# A minibinder for an S4 domain protein

The target is an RNA-binding S4 domain-containing protein from Erythrobacteraceae. The binding site spans several strands, the loops beside them and the C-terminal tail.

Target sequence: MSECGDRGESLRIDRLLWMLRLAKSRSAAQEIVGSGHIRRNGIRVTRMSQPVCAGDVLTVPLGRAIRVIELASLPTRRGPALEAQSHYRELGSGGHIGETVTPALDDPDMRP

The binder has 64 residues, arranged as an N-terminal loop and three helices.

Starting sequence: HYYYDPYYERAFERFERIQRAAEEGRNALREAERLYRWLERQGSPYYLYMLLMLRKLIRRFRAQ

Here is the predicted structure of the unmutated complex.
Amino acid sequence: MSECGDRGESLRIDRLLWMLRLAKSRSAAQEIVGSGHIRRNGIRVTRMSQPVCAGDVLTVPLGRAIRVIELASLPTRRGPALEAQSHYRELGSGGHIGETVTPALDDPDMRP
Amino acid sequence: HYYYDPYYERAFERFERIQRAAEEGRNALREAERLYRWLERQGSPYYLYMLLMLRKLIRRFRAQ
Repeated sequence: MSECGDRGESLRIDRLLWMLRLAKSRSAAQEIVGSGHIRRNGIRVTRMSQPVCAGDVLTVPLGRAIRVIELASLPTRRGPALEAQSHYRELGSGGHIGETVTPALDDPDMRP
Repeated sequence: HYYYDPYYERAFERFERIQRAAEEGRNALREAERLYRWLERQGSPYYLYMLLMLRKLIRRFRAQ
């Protein structure tokens, strides 16, 4: 269930971040994964070696921003920036500002 | 440093129940629309995955 099933090709999430130039180094990619804030298809990633595949949607905290990307294909190398960008589509991004203070008590299903 | 959002986990539990309802052939339109509106009001990109999936589910439920 955490793998790509029968789709075949997969890539470790830490390598993916580095190859897509979302991290400047392999160690930076591992630090980002280790933060515990990456989600794959809505589910928190717990391992550096988590396989990812085309079609996955990743939520990645990068610095002061959260980026949400959809993988169109898997890279085979860390290439130039335009090549890296061809492998994914940005679905949205934003800062970490104040999001945790807005959950409204006006929805009884969201009360703690 | 960890960034924990307990409201995310509660919303995701609701989202998973709605997904299961769809898998089981049950119509969960009202629940999906309520969750979608709550997530949309928060304005956080962290909820974008659920918003995208809920839009698909809502379209499917409305077509039934």

All structures and binding effects described here are computed, and none has been measured in a laboratory. Each round makes a substitution in the best binder so far, called the running best, and compares the variant with it.

## Helices 1 and 2 against the target's tail

Binder Y7, in helix 1, rests on target P103. Where does Y7L stand relative to the running best?

Level with it in predicted binding, so tyrosine stays. The leucine only grazes target L105, and binder L52 loses contact with target L91. The aromatic ring seems to contribute little at this stage.

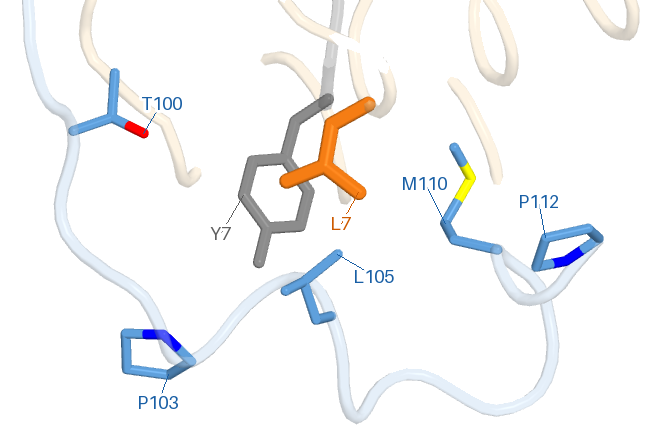
Y7L is shown near target P103, L105 and M110, with the old side chain gray, the new one orange and target residues blue. In every panel, a dashed line is a polar contact in that particular model; the text counts only contacts that most of the models share.

Binder R34, in helix 2, forms a salt bridge with target D109. What is R34T likely to do to binding?

Likely nothing, and it is not kept. The short threonine hardly reaches target D107. The lost bridge may be worth little, as is common when water competes for the charges.

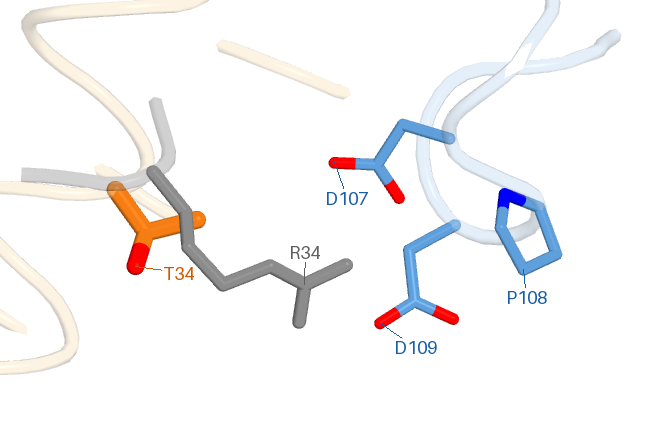
R34T is shown beside target D107, P108 and D109.

Binder R14, in helix 1, pairs with the charge of target D107 and lies against M110. Does R14L help, hurt or leave binding unchanged?

It is predicted to help, and the variant becomes the running best. Leucine packs against target D109 and M110. Binder L35 also reaches that methionine, and binder R10 gains a hydrogen bond to the target's D109 backbone, while binder W38 leaves target D107. A nonpolar surround for the methionine probably outweighs the lost salt bridge.

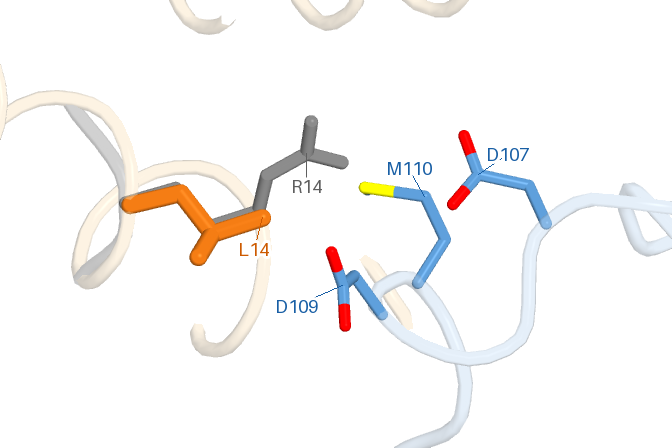
R14L is shown with target D107, D109 and M110.

## The target's strands and the loop around G42

Binder F12, in helix 1, covers target G42 and I43. How would you characterise the impact of F12Y on the bound state?

The bound state is predicted to be destabilised, so phenylalanine stays. Tyrosine keeps the packing and adds a hydrogen bond to the backbone of target N41, so the contacts do not explain the result. Possibly the bond fails to repay the cost of stripping water from the hydroxyl.

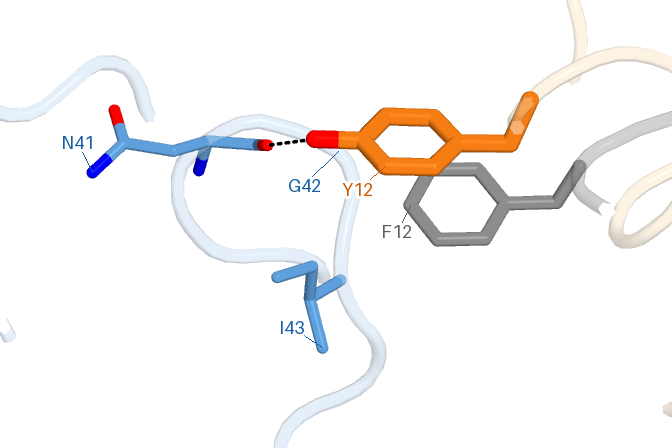
F12Y is shown next to target N41, G42 and I43.

Binder P45, in helix 3, touches target I66 and G94. Is P45L expected to be affinity-enhancing or affinity-reducing?

It is expected to be neither, and proline stays. Leucine meets target I66 and S93, while binder Y46 trades target T59 for P61. These look like exchanges of similar value, with no net reward for the larger side chain.

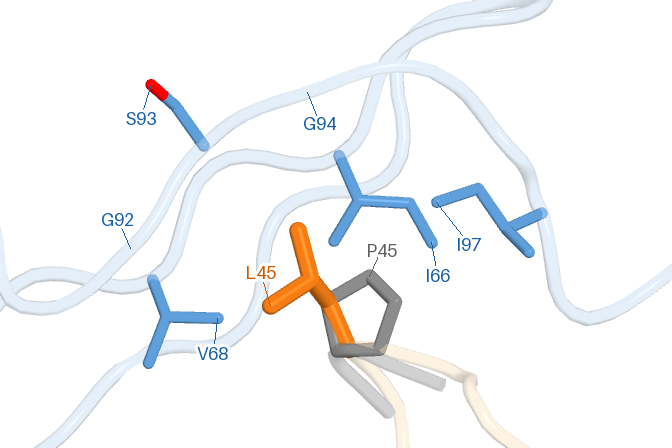
P45L is shown among target I66, S93 and G94.

Binder Y8, in helix 1, lies against target R39 and hydrogen-bonds to the backbone of G42. Briefly, what does Y8E mean for binding?

It impairs predicted binding and is dropped. Glutamate forms salt bridges with target R39 and R44, binder F12 trades target I43 for R39, and binder Y46 picks up target P61. Charge pairing apparently cannot replace the tyrosine's combination of packing and a backbone hydrogen bond.

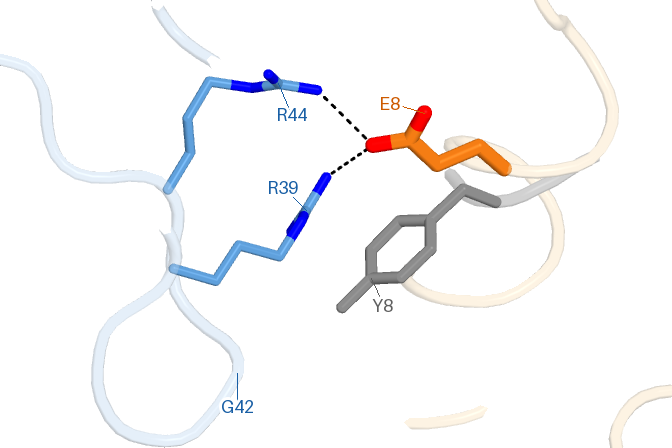
Y8E is shown with target R39, G42 and R44.

## The target's tail and the stretch from H37 to R44

Binder Q42, in helix 2, only brushes target V101 and T102. Where does Q42R stand relative to the running best?

Ahead of it in predicted binding, so Q42R is carried forward with R14L. Arginine lies against target P103, although binder R10 loses its packing with target M110. The longer side chain probably helps by reaching a surface that glutamine misses; no new salt bridge appears.

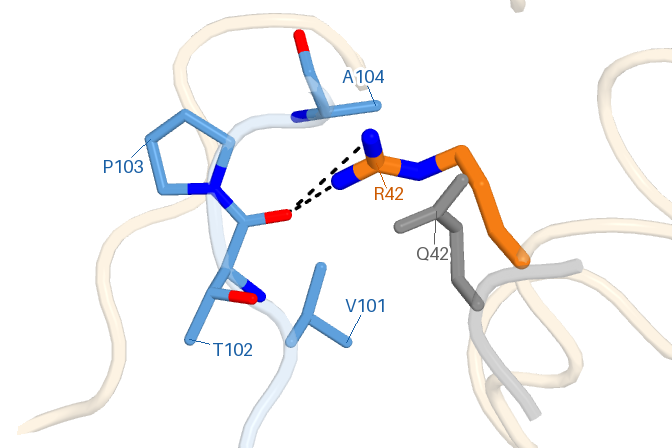
Q42R is shown beside target V101, T102 and P103.

Binder Y2, in the N-terminal loop, leans on target H37. What is Y2Q likely to do to binding?

Likely enhance it, and Y2Q joins the running best. Glutamine makes no lasting contact with the target, but neighbouring binder Y3 gains packing against target H37. Removing one ring may let the next settle more comfortably, which would make the benefit indirect.

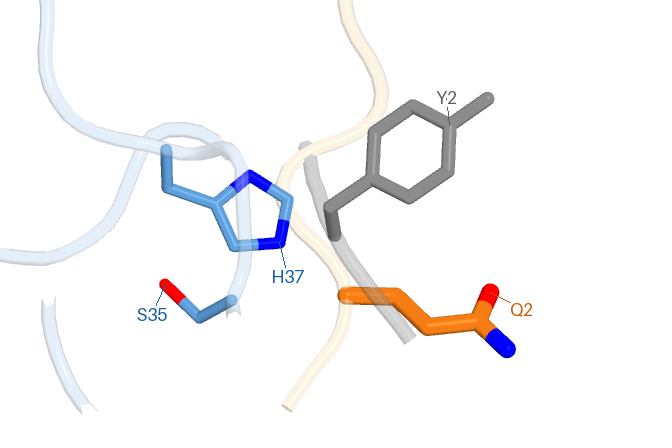
Y2Q is shown near target S35 and H37.

Binder R34 now forms salt bridges with target D107 and D109. Would you rate R34Y as helpful, harmful or neutral?

Neutral in the prediction, so arginine stays. Tyrosine lies against target D106 and the binder shifts. Binder Q2, R42 and S44 gain contacts with target H96, T102 and I97, respectively, while binder Y7 and R10 lose contacts with the tail's end. Gains and losses may cancel, and, as with threonine, the salt bridges seem dispensable.

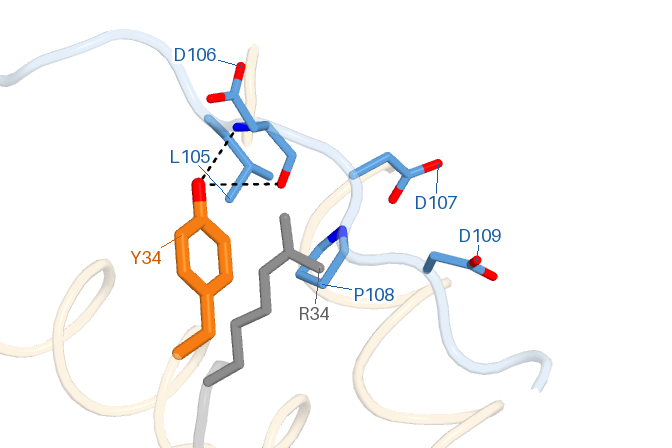
R34Y is shown with target D106, D107 and D109.

Binder Y8 still rests on target R39 and bonds to the G42 backbone. With Q42R and Y2Q now present, how would you characterise the impact of Y8E on the bound state?

The modelled bound state is strongly destabilised, and tyrosine stays. Glutamate again pairs with target R39 and R44, but this time the binder shifts. Despite new contacts, including a bridge from binder E9 to target R44, binder Y3, Y7 and F12 come away from target H37, P103 and I43, respectively. This wider disruption may explain the larger penalty.

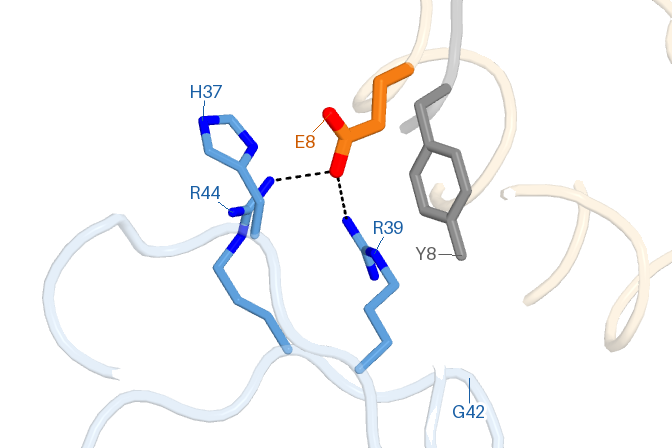
Y8E is shown among target H37, R39, G42 and R44.

Binder W38, in helix 2, sits against target L105 and M110. Is W38F expected to enhance or reduce affinity?

It is expected to reduce it, so tryptophan stays. Phenylalanine keeps target M110 but loses L105. The smaller ring probably cannot span this nonpolar patch on the tail.

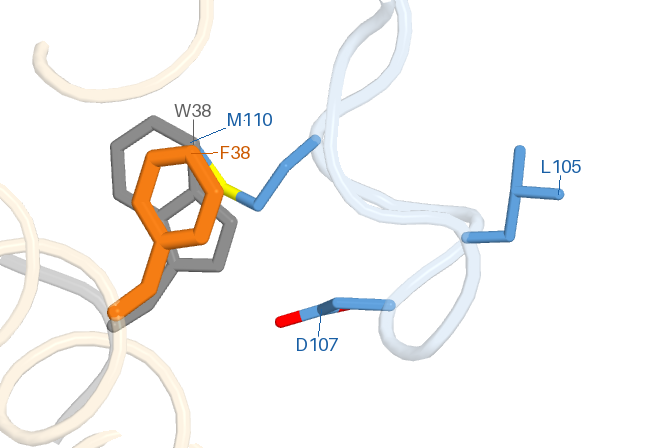
W38F is shown beside target L105, D107 and M110.

## The surface around target H37 and I66

Binder Y46, in helix 3, now hydrogen-bonds to the backbone of target H37 and nestles among H37, R39, T59 and I66. Briefly, what does Y46I mean for binding?

It greatly impairs predicted binding and is dropped. Isoleucine only skims target I66, and binder L48 loses target L91. A short, branched side chain without a hydroxyl seems unable to fill this space or reach the backbone.

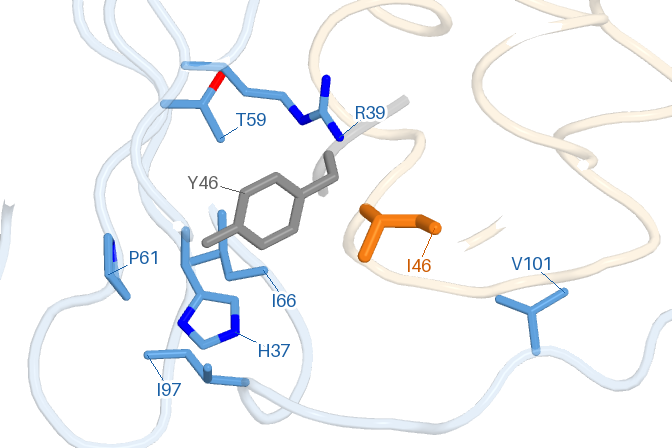
Y46I is shown among target H37, R39, T59 and I66.

Binder Y3, in the N-terminal loop, contacts target H37, P61, I66, H96 and I97. Where does Y3T stand relative to the running best?

Behind it in predicted binding, so tyrosine stays. Threonine makes a hydrogen bond to the backbone of target G98 but gives up the ring's packing. That broad surface, which links separate segments of the target, is probably worth more.

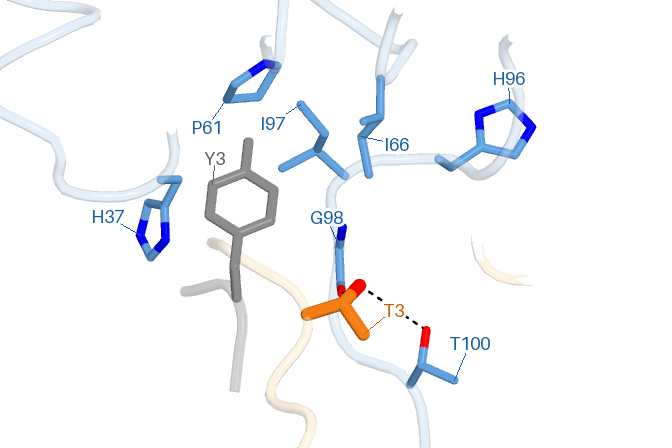
Y3T is shown with target H37, P61, I66, H96, I97 and G98.

Binder Y46 lies among target H37, R39, T59 and I66, bonded to the H37 backbone. What is Y46W likely to do to binding?

Likely diminish it sharply, so the running best is unchanged. Tryptophan touches target H37, P61, I66 and I97, but loses the hydrogen bond and the contacts with R39 and T59. Together with Y46I, this suggests that the site rewards tyrosine's shape and hydroxyl, which hydrophobic bulk alone cannot replace.

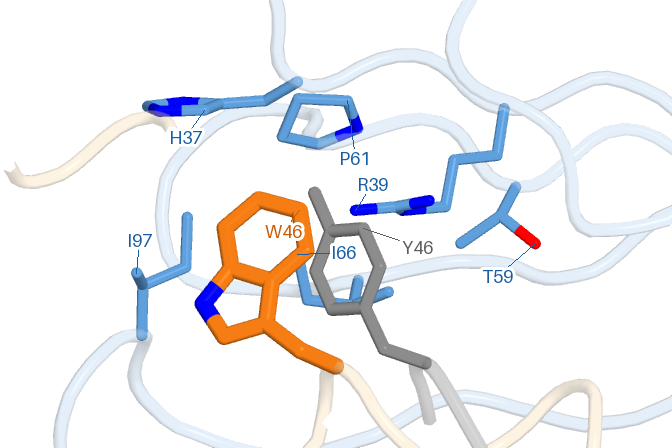
Y46W is shown near target H37, R39, T59, P61, I66 and I97.

## The polar contacts of helix 1

Binder R10 donates a hydrogen bond to the backbone of target D109. Does R10Y help, hurt or make no difference?

It is predicted to hurt badly and is not kept. Tyrosine rests on target M110, the hydrogen bond disappears and the binder shifts. Binder Y7 loses target R111 and P112, and binder Y3 loses target H37. Arginine may help hold the tail in register, or the rigid ring may simply fit poorly.

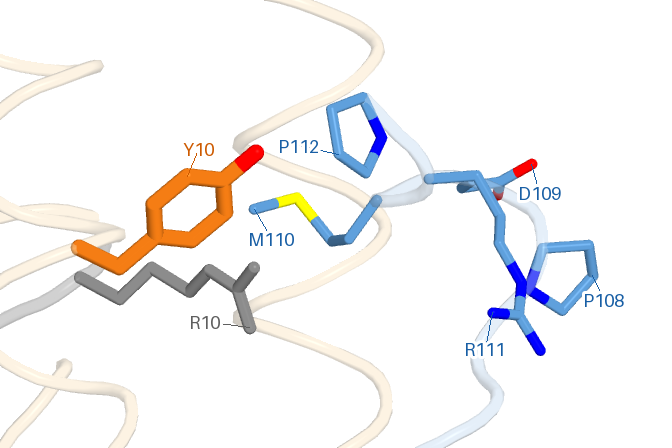
R10Y is shown beside target D109, M110, R111 and P112.

Binder E9 forms a salt bridge with target R39. How would you characterise the impact of E9D on the bound state?

Its computed stability is essentially unaltered, and glutamate stays. Aspartate, shorter by a methylene group, holds no persistent contact with the target. The bridge therefore seems to add little, although this round does not test removing the negative charge.

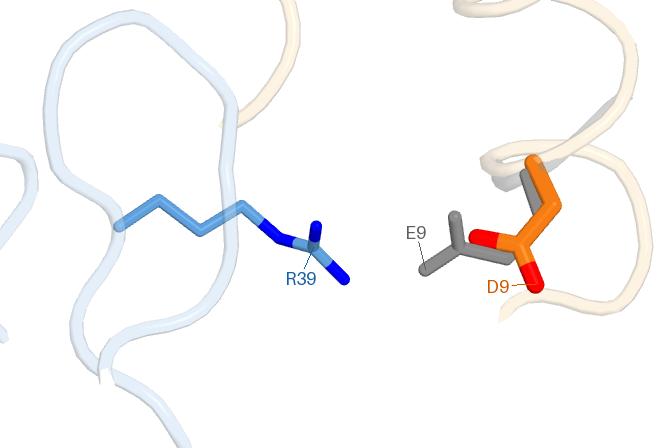
E9D is shown with target R39.

Binder Y8 sets its ring against target R39 and hydrogen-bonds to the G42 backbone. Is Y8F expected to be affinity-enhancing or affinity-reducing?

It is expected to be strongly reducing, so tyrosine stays. Phenylalanine packs against target R39 and G42, and binder L48 gains target G92, but the hydrogen bond is gone. Since only the hydroxyl is removed, that bond is the likeliest explanation, consistent with its loss in both Y8E rounds.

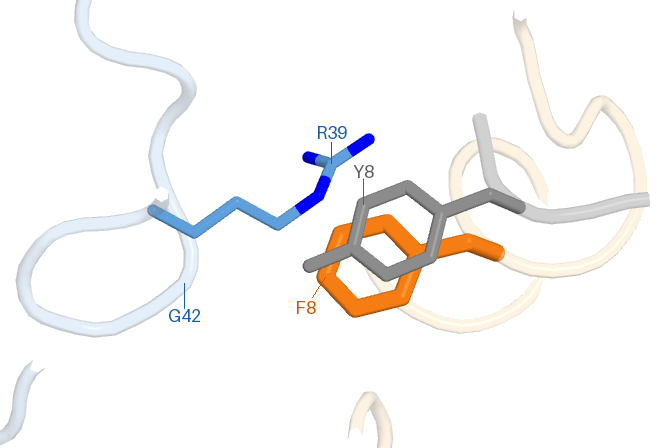
Y8F is shown next to target R39 and G42.

## The whole interface

The best design overall is Y2Q/R14L/Q42R. It is predicted to bind far better than the starting design, and its interface is modelled with confidence.

Final sequence: HQYYDPYYERAFELFERIQRAAEEGRNALREAERLYRWLERRGSPYYLYMLLMLRKLIRRFRAQ

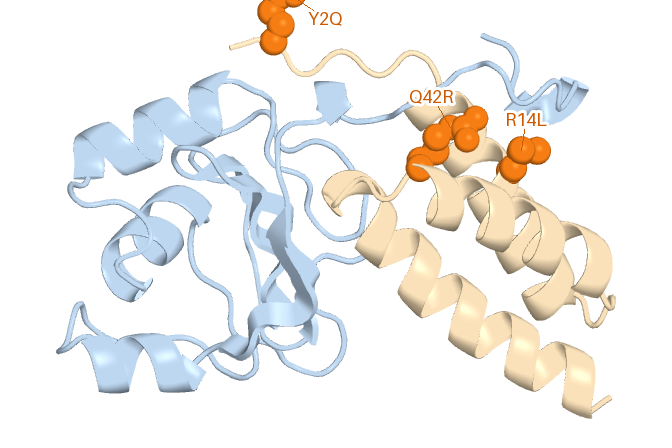
The final complex is shown with the target pale blue, the binder pale orange and the Y2Q/R14L/Q42R side chains as orange spheres.

The predictions favour tyrosines at binder positions 8 and 46, where ring packing comes with hydrogen bonds to the backbones of target G42 and H37, respectively. Beside them, they favour a broad ring at binder position 3, phenylalanine over tyrosine at 12, and glutamine over tyrosine at 2.

Along the tail, they favour leucine at binder position 14 and tryptophan at 38, both against target M110. Arginine suits binder position 10, which bonds to the target's D109 backbone, and position 42, which in the final model bonds to the target's T102 backbone.

Binder positions 7, 9, 34 and 45 tolerate the substitutions tried, without predicted gain. The changes to avoid are replacing binder Y8, R10 or Y46, shrinking the rings at 3 and 38, and adding a hydroxyl at 12. Overall, the predictions favour close packing and well-placed backbone hydrogen bonds over extra salt bridges.